A tyrosine on one strand of the target, a YxeA family protein from Peptostreptococcaceae, offers a binder both an aromatic ring to lie against and a backbone to hydrogen-bond with. Nearby runs a stretch rich in acidic residues. Our binder is a 74-residue minibinder with three helices and an N-terminal loop. All structures and binding changes here come from a computational model's assessment of predicted interfaces, not from measurement.

Target sequence: MRTSIRTDKYFVKIEQDGVIENNKEKNPWIYKYETTAYNKKGKSIKVSFYADKNLKKGAYICVHVGGTGEKKDIYGVDSFEEVNINDVPKLAKEELDMK

Starting binder: SKRYSSPRAYMYNRIKNFRNKIEERRKQRGSSLIRELIRELRRLLPRLLRAAKNPAYRRFALRQYRKLLKMIKQ

Structure prediction before any mutation:
Amino acid sequence: MRTSIRTDKYFVKIEQDGVIENNKEKNPWIYKYETTAYNKKGKSIKVSFYADKNLKKGAYICVHVGGTGEKKDIYGVDSFEEVNINDVPKLAKEELDMK
Amino acid sequence: SKRYSSPRAYMYNRIKNFRNKIEERRKQRGSSLIRELIRELRRLLPRLLRAAKNPAYRRFALRQYRKLLKMIKQ
């Protein structure tokens, strides 16, 4: 359950291709991303999510972290959307643009 | 301009996240945790079915639901 004093929005920058996964059922390929995400206060977490296609390098994505404690050190993403660079919070953008 | 994750990616992510939750909760003991997981899974099913845009995805969602139930009861 989300509250107004806690944000579940985190931001990522796509810097690498997703890892292609085939399941045993031979469904169409899906791309898996594991990367560091930052919230508006600059807090970092590791996230893991699937996308239907390889996302463009340099894209900024808002990820909605709904599954707490999915794995010890990696959080699950329920949904995500691409955002404009100007919509990325300042502290998150600073962290994402380092190196 | 905003673009949300596709219905297919949403389904895969929600299923993955729930599977991981079950695996983490197995390290915890207690029958109340099992009932809670079953309740949560039953609430997830309608969301998966709404995201399932065709009969093949509906069958996939139902297969995954049954697999997750077996994992919880295991």

Initially, the binder's loop pairs with the backbone of target Phe80 and Glu82, while its first helix covers that tyrosine, Tyr50, and reaches target Asp78. Each step mutates the reference, the best design so far.

Step 1 changes binder Arg3 to Asn, Arg8 to Leu and Lys16 to Met. Arg3 pairs with the target backbone at Glu82, Arg8 has contacts including a salt bridge to target Asp52, and Lys16 touches target Ser48 and Tyr50. The variant is predicted to bind better and becomes the reference. In a shifted pose, Asn3 adds hydrogen bonds to Glu82, Leu8 rests on target Pro28 and Asp52, and Met16 stays against Tyr50. The extra bonds may help offset the lost salt bridge.

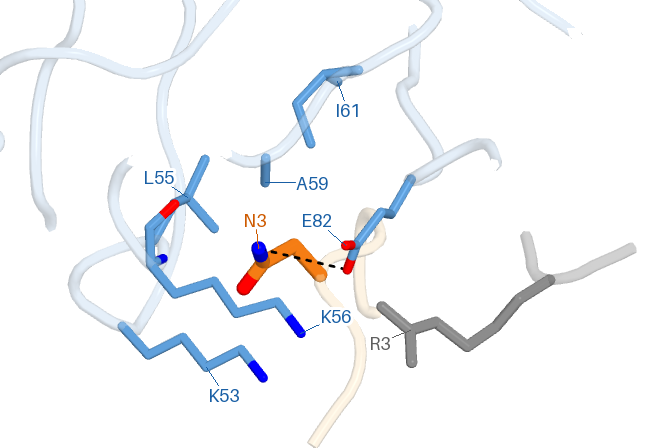
Arg3 to Asn near target Leu55 and Glu82, with the old side chain gray, the new orange and target residues blue. Each close-up shows one of several predicted models, with close polar atoms joined by dashes; the description keeps to bonds found in a majority of the models.

Step 2 makes Tyr4 to His, in the loop against target Glu81, and Lys67 to Glu, at a third-helix salt bridge with target Glu25. Predicted binding is about unchanged, so the reference stands. His4 still touches Glu81, while Glu67 has no lasting partner, suggesting that this salt bridge is dispensable.

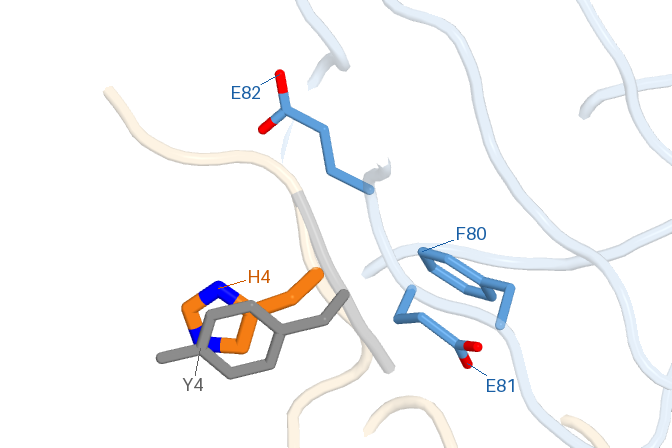
Tyr4 to His beside target Phe80, Glu81 and Glu82.

Step 3 combines Tyr4 to Lys, Ser5 to Lys and Asn17 to His. Tyr4 lies on target Glu81, Ser5 hydrogen-bonds to target Phe80, and Asn17 to target Val77 and Asp78. The variant underperforms badly in silico. No reliable pose emerges, so explanations are tentative, but larger residues may not reproduce the close bonds of serine and asparagine.

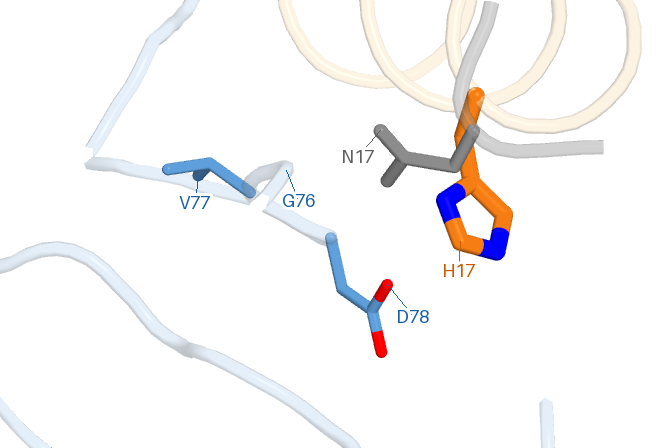
Asn17 to His near target Gly76, Val77 and Asp78.

Step 4 brings Asn13 to Asp, Glu24 to Arg and Phe60 to Trp. Asn13 bonds to the backbone of target Tyr50, Glu24 sits near the like-charged target Glu70, and Phe60 covers target Asn27, Pro28 and Ile30. Predicted binding is far worse, with no dependable pose. Aspartate lacks asparagine's side-chain hydrogen-bond donor, which is one possible cause.

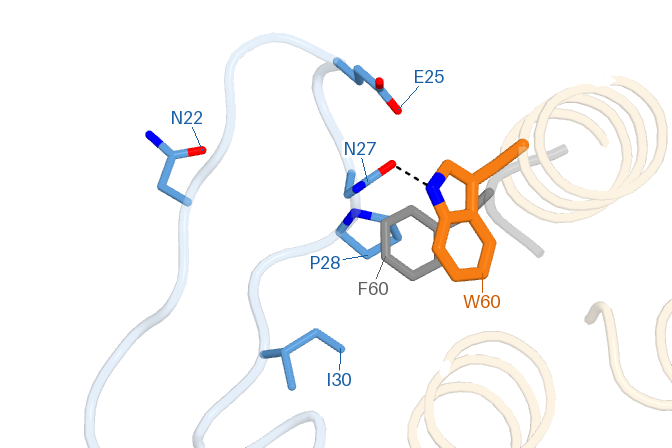
Phe60 to Trp near target Asn27, Pro28 and Ile30.

Step 5 tries Asn3 to Arg, Met16 to Arg, Tyr57 to Gln and Lys67 to Arg. The old residues meet target Glu82, Tyr50, Pro28 and Glu25, respectively. The set is predicted to destabilize the complex. Its pose is uncertain, but it reverses the earlier mutation at position 3 and returns charge to position 16, either of which might matter.

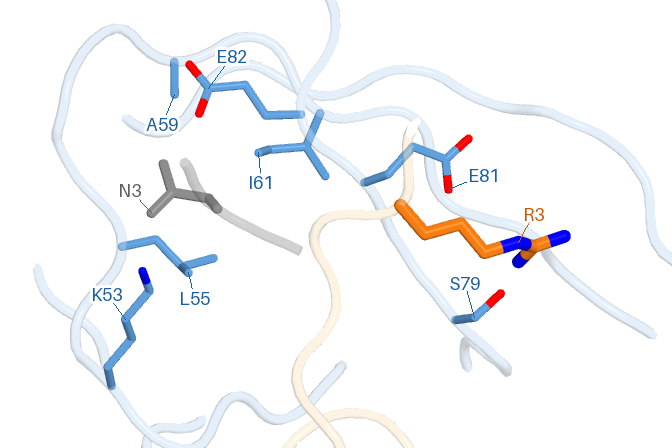
Asn3 to Arg near target Leu55 and Glu82.

In step 6 come Ser6 to Arg, Leu48 to Asn, Gln64 to Asn and Lys67 to Ala. Ser6 hydrogen-bonds to target Asp52, Leu48 has no regular partner, Gln64 grazes target Glu25 and Lys67 pairs with it. This design is predicted to bind much worse and cannot be placed confidently. Arginine may crowd the serine's site, or losing leucine may weaken the binder's fold.

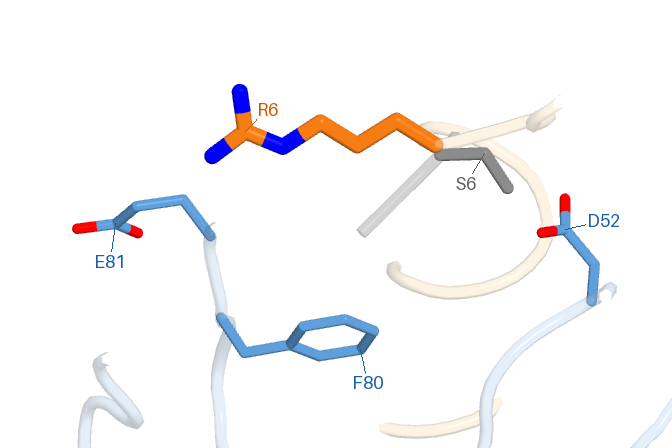
Ser6 to Arg near target Asp52 and Phe80.

Step 7 introduces Lys2 to Pro, Tyr4 to Ser, Tyr10 to Ile and Pro46 to Arg. Lys2 bonds through its backbone to target Lys53, Tyr4 touches target Glu81, Tyr10 covers target Asp78 and Ser79, and Pro46 makes no steady contact. The variant outperforms in silico, and all four mutations carry forward. Ser4 adds a hydrogen bond to the Glu82 backbone, Ile10 keeps Ser79, Pro2 only brushes the target and Arg46 stays free. Binder Asn3 trades its backbone bonds with Glu82 for a bond to target Lys56. A better-seated loop may explain the gain.

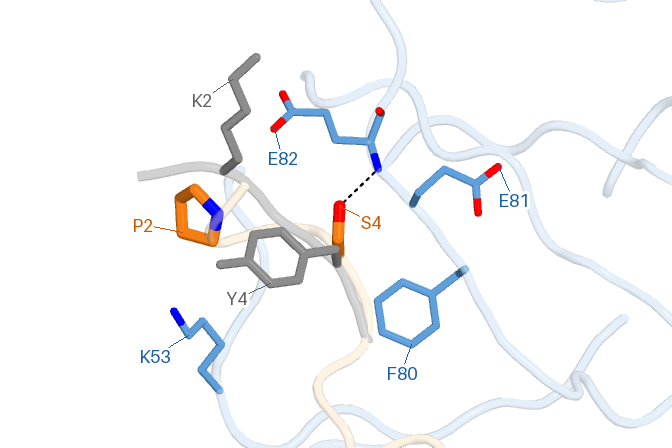
Tyr4 to Ser and Lys2 to Pro near target Lys53, Glu81 and Glu82.

Step 8 alters the first helix with Ile10 to Arg, Asn13 to Thr and Asn17 to Asp. These positions touch target Ser79, Tyr50 and Val77, respectively. The complex is predicted to be strongly destabilized, and no trustworthy pose results. Removing both amides plausibly disrupts the bonds to the target backbone.

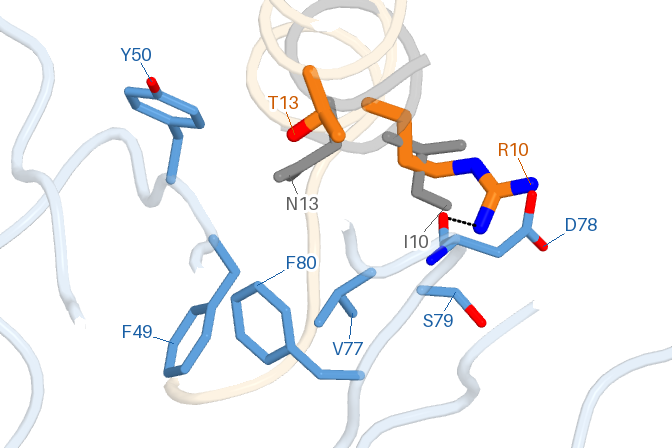
Asn13 to Thr and Ile10 to Arg near target Tyr50 and Ser79.

Step 9 makes Ser4 to Val, Asn13 to Trp and Glu24 to Asp. Ser4 and Asn13 bond to the backbone of target Glu82 and Tyr50, while Glu24 skims target Lys72. Much worse binding is predicted, with placement unresolved. Valine has no hydroxyl, and tryptophan may overfill the asparagine's space.

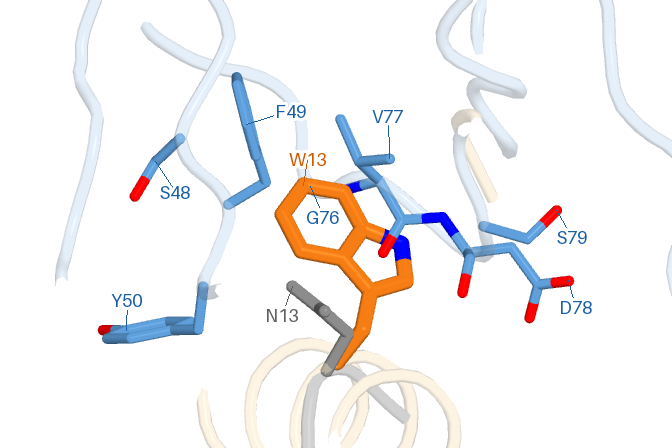
Asn13 to Trp near target Phe49 and Tyr50.

Step 10 applies Ser4 to Tyr, Met16 to Arg and Tyr57 to Asp. Ser4 meets target Glu81 and Glu82, Met16 lies on target Tyr50, and Tyr57 now lacks a steady partner. In silico, the variant underperforms by a wide margin and has no convincing pose. Earlier references tolerate Tyr4, so suspicion falls somewhat more on the two new charges.

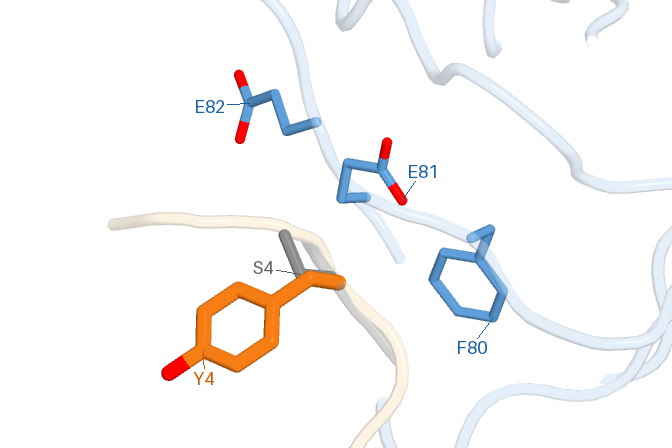
Ser4 to Tyr beside target Glu81 and Glu82.

Step 11 joins Asn3 to His, Ser5 to Lys and Asn13 to Glu. Asn3 bonds to target Lys56 and Glu82, Ser5 to target Phe80, and Asn13 to target Tyr50. The design is predicted to bind far worse. With no reliable geometry, we can only infer that enlarging three compact polar residues disturbs their bonds.

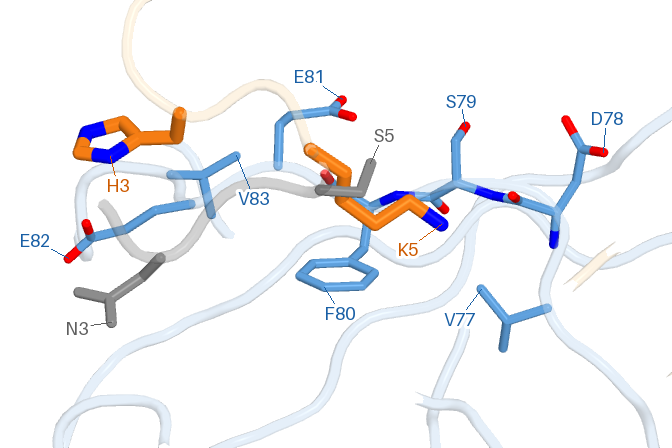
Asn3 to His and Ser5 to Lys near target Phe80 and Glu82.

Step 12 pairs Asn3 to Leu, at the bonds to target Lys56 and Glu82, with Met16 to Phe, against target Tyr50. The pair is predicted to destabilize the complex severely, leaving the pose undetermined. Leucine's side chain cannot hydrogen-bond, and a rigid ring may fit less easily than flexible methionine.

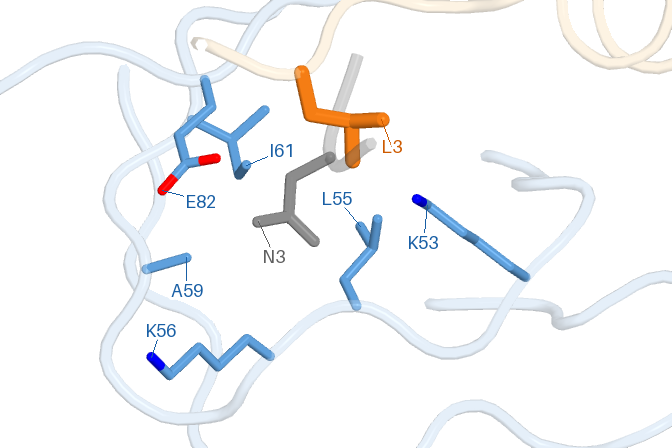
Asn3 to Leu near target Lys56, Ala59 and Glu82.

Step 13 makes Arg47 to Leu and Arg50 to Glu on the second helix, where only Arg47 touches the target, at Ile5. Predicted binding hardly changes, and the reference is retained. Neither new residue holds a contact, suggesting that these positions are peripheral in this design.

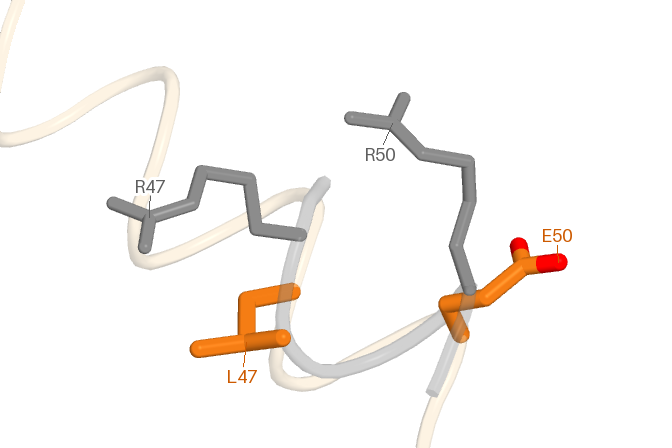
Arg47 to Leu and Arg50 to Glu, with no target residue close enough to draw.

Step 14 combines Ser4 to Pro, Arg14 to Met, Arg47 to Lys and Lys67 to Trp. Ser4 bonds to target Glu82, both arginines touch target Ile5, and Arg14 and Lys67 form salt bridges with target Asp78 and Glu25. The variant underperforms in silico. The pose shifts: Pro4 loses the bond, Met14 and Lys47 have no stable partners, and Trp67 leans on target Lys24. Binder Ser1 and Asn3 also lose bonds, so the cost may be spread widely.

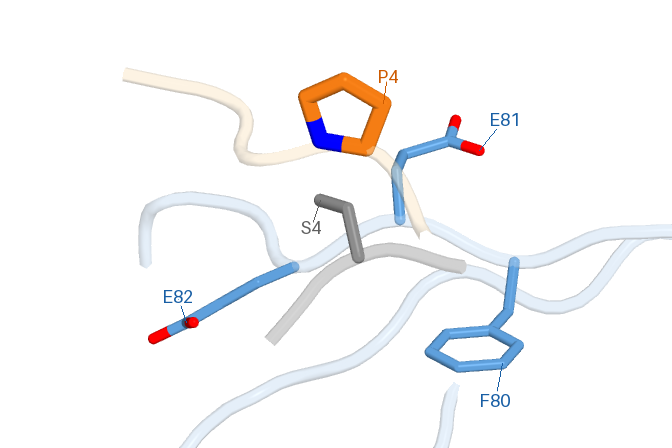
Ser4 to Pro beside target Phe80, Glu81 and Glu82.

Step 15 tries Asn13 to Ala, Arg14 to Glu, Asn17 to His and Phe60 to Leu. The first three engage target Tyr50, Asp78 and Val77, while Phe60 now just grazes target Glu25. Predicted binding is much worse, without a credible pose. Both amides disappear, and Glu14 could repel Asp78.

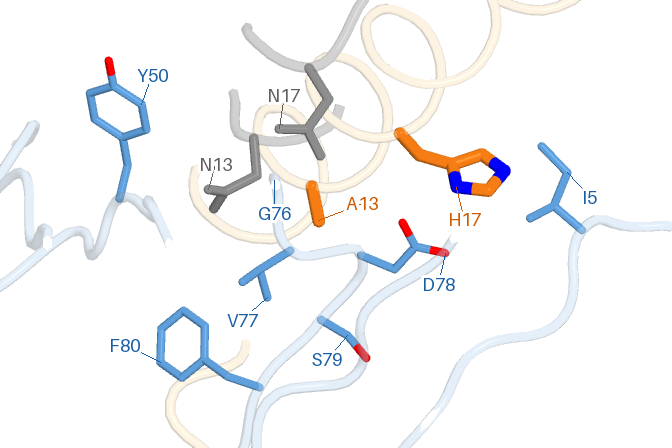
Asn13 to Ala and Asn17 to His near target Tyr50, Val77 and Asp78.

Step 16 makes Arg14 to Leu and Leu33 to Ile. Arg14 touches target Ile5 and forms the salt bridge with target Asp78, while Leu33 has no steady target contact. This variant is predicted to bind far better and becomes the reference. Leu14 rests against Asp78, which now hydrogen-bonds with binder Asn17 and forms a salt bridge with binder Arg47. Leucine may make room for these partners, though Ile33 could contribute indirectly. The earlier Met14 variant, which also lacks Arg47, shows no such benefit.

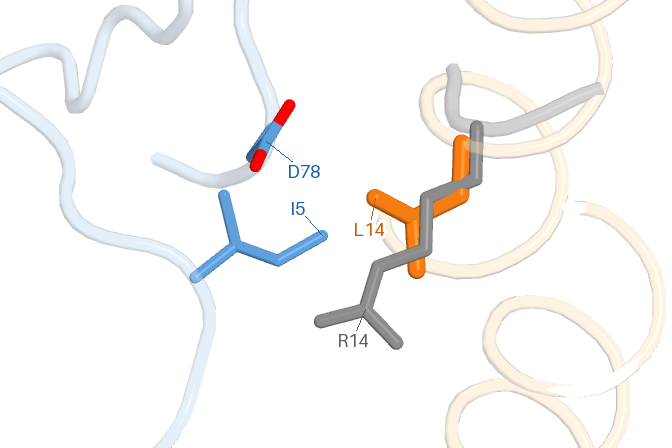
Arg14 to Leu near target Ile5 and Asp78.

Step 17 makes Ser31 to Pro and Lys73 to Arg, neither at a steady target contact. Binding is predicted to stay about level, and the reference remains. Both new residues are likewise unengaged, which probably explains the indifference.

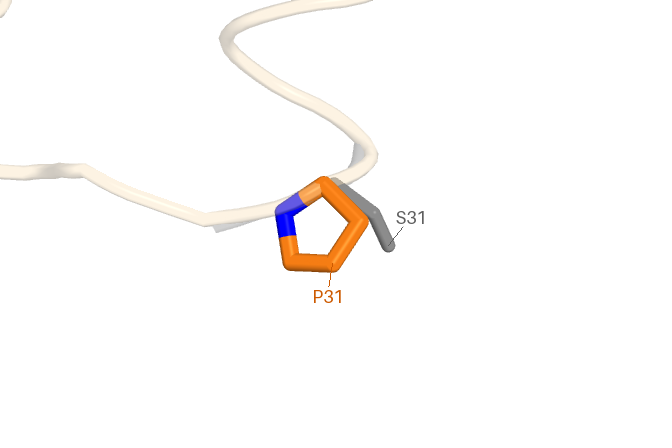
Ser31 to Pro, with no target residue close enough to draw.

The best design overall comes from step 16 and includes the mutations of steps 1 and 7. It has a confidently modelled interface and is predicted to bind far better than the start.

Final binder: SPNSSSPLAIMYNLIMNFRNKIEERRKQRGSSIIRELIRELRRLLRRLLRAAKNPAYRRFALRQYRKLLKMIKQ

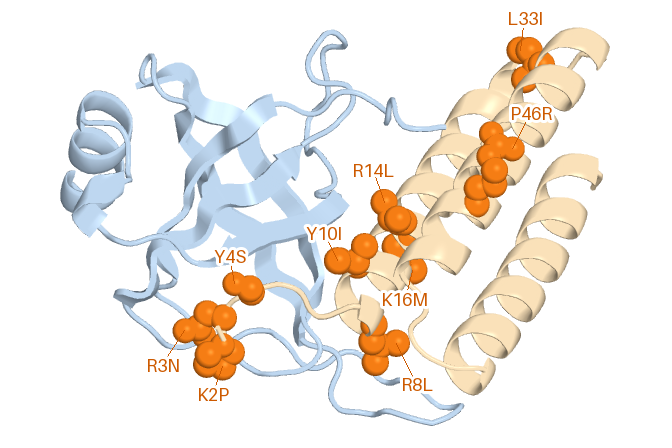
The final complex, target pale blue and binder pale orange, with side chains that differ from the start as orange spheres.

What does this target want? Because the mutations come in groups, single-position preferences remain inferences. The predictions favor small polar residues in the binder's loop: Asn3, Ser4, Ser5 and Ser6, hydrogen-bonding to target Lys56, Glu82, Phe80 and Asp52. On the first helix they favor amides at 13 and 17, bonding to the backbone of target Tyr50 and Val77, with binder Tyr12 and Met16 against Tyr50 and Ile10 on target Ser79. Around target Asp78, they favor Leu14 for packing, with Asn17 and Arg47 as polar partners. The third helix's salt bridges to target Glu25 appear secondary.

The predictions argue against replacing binder Asn3, Asn13 or Asn17, placing long basic side chains at 5 or 6, and putting arginine or phenylalanine at 16. Although the site is acidic, they favor compact, well-placed hydrogen bonds over simply adding positive charge.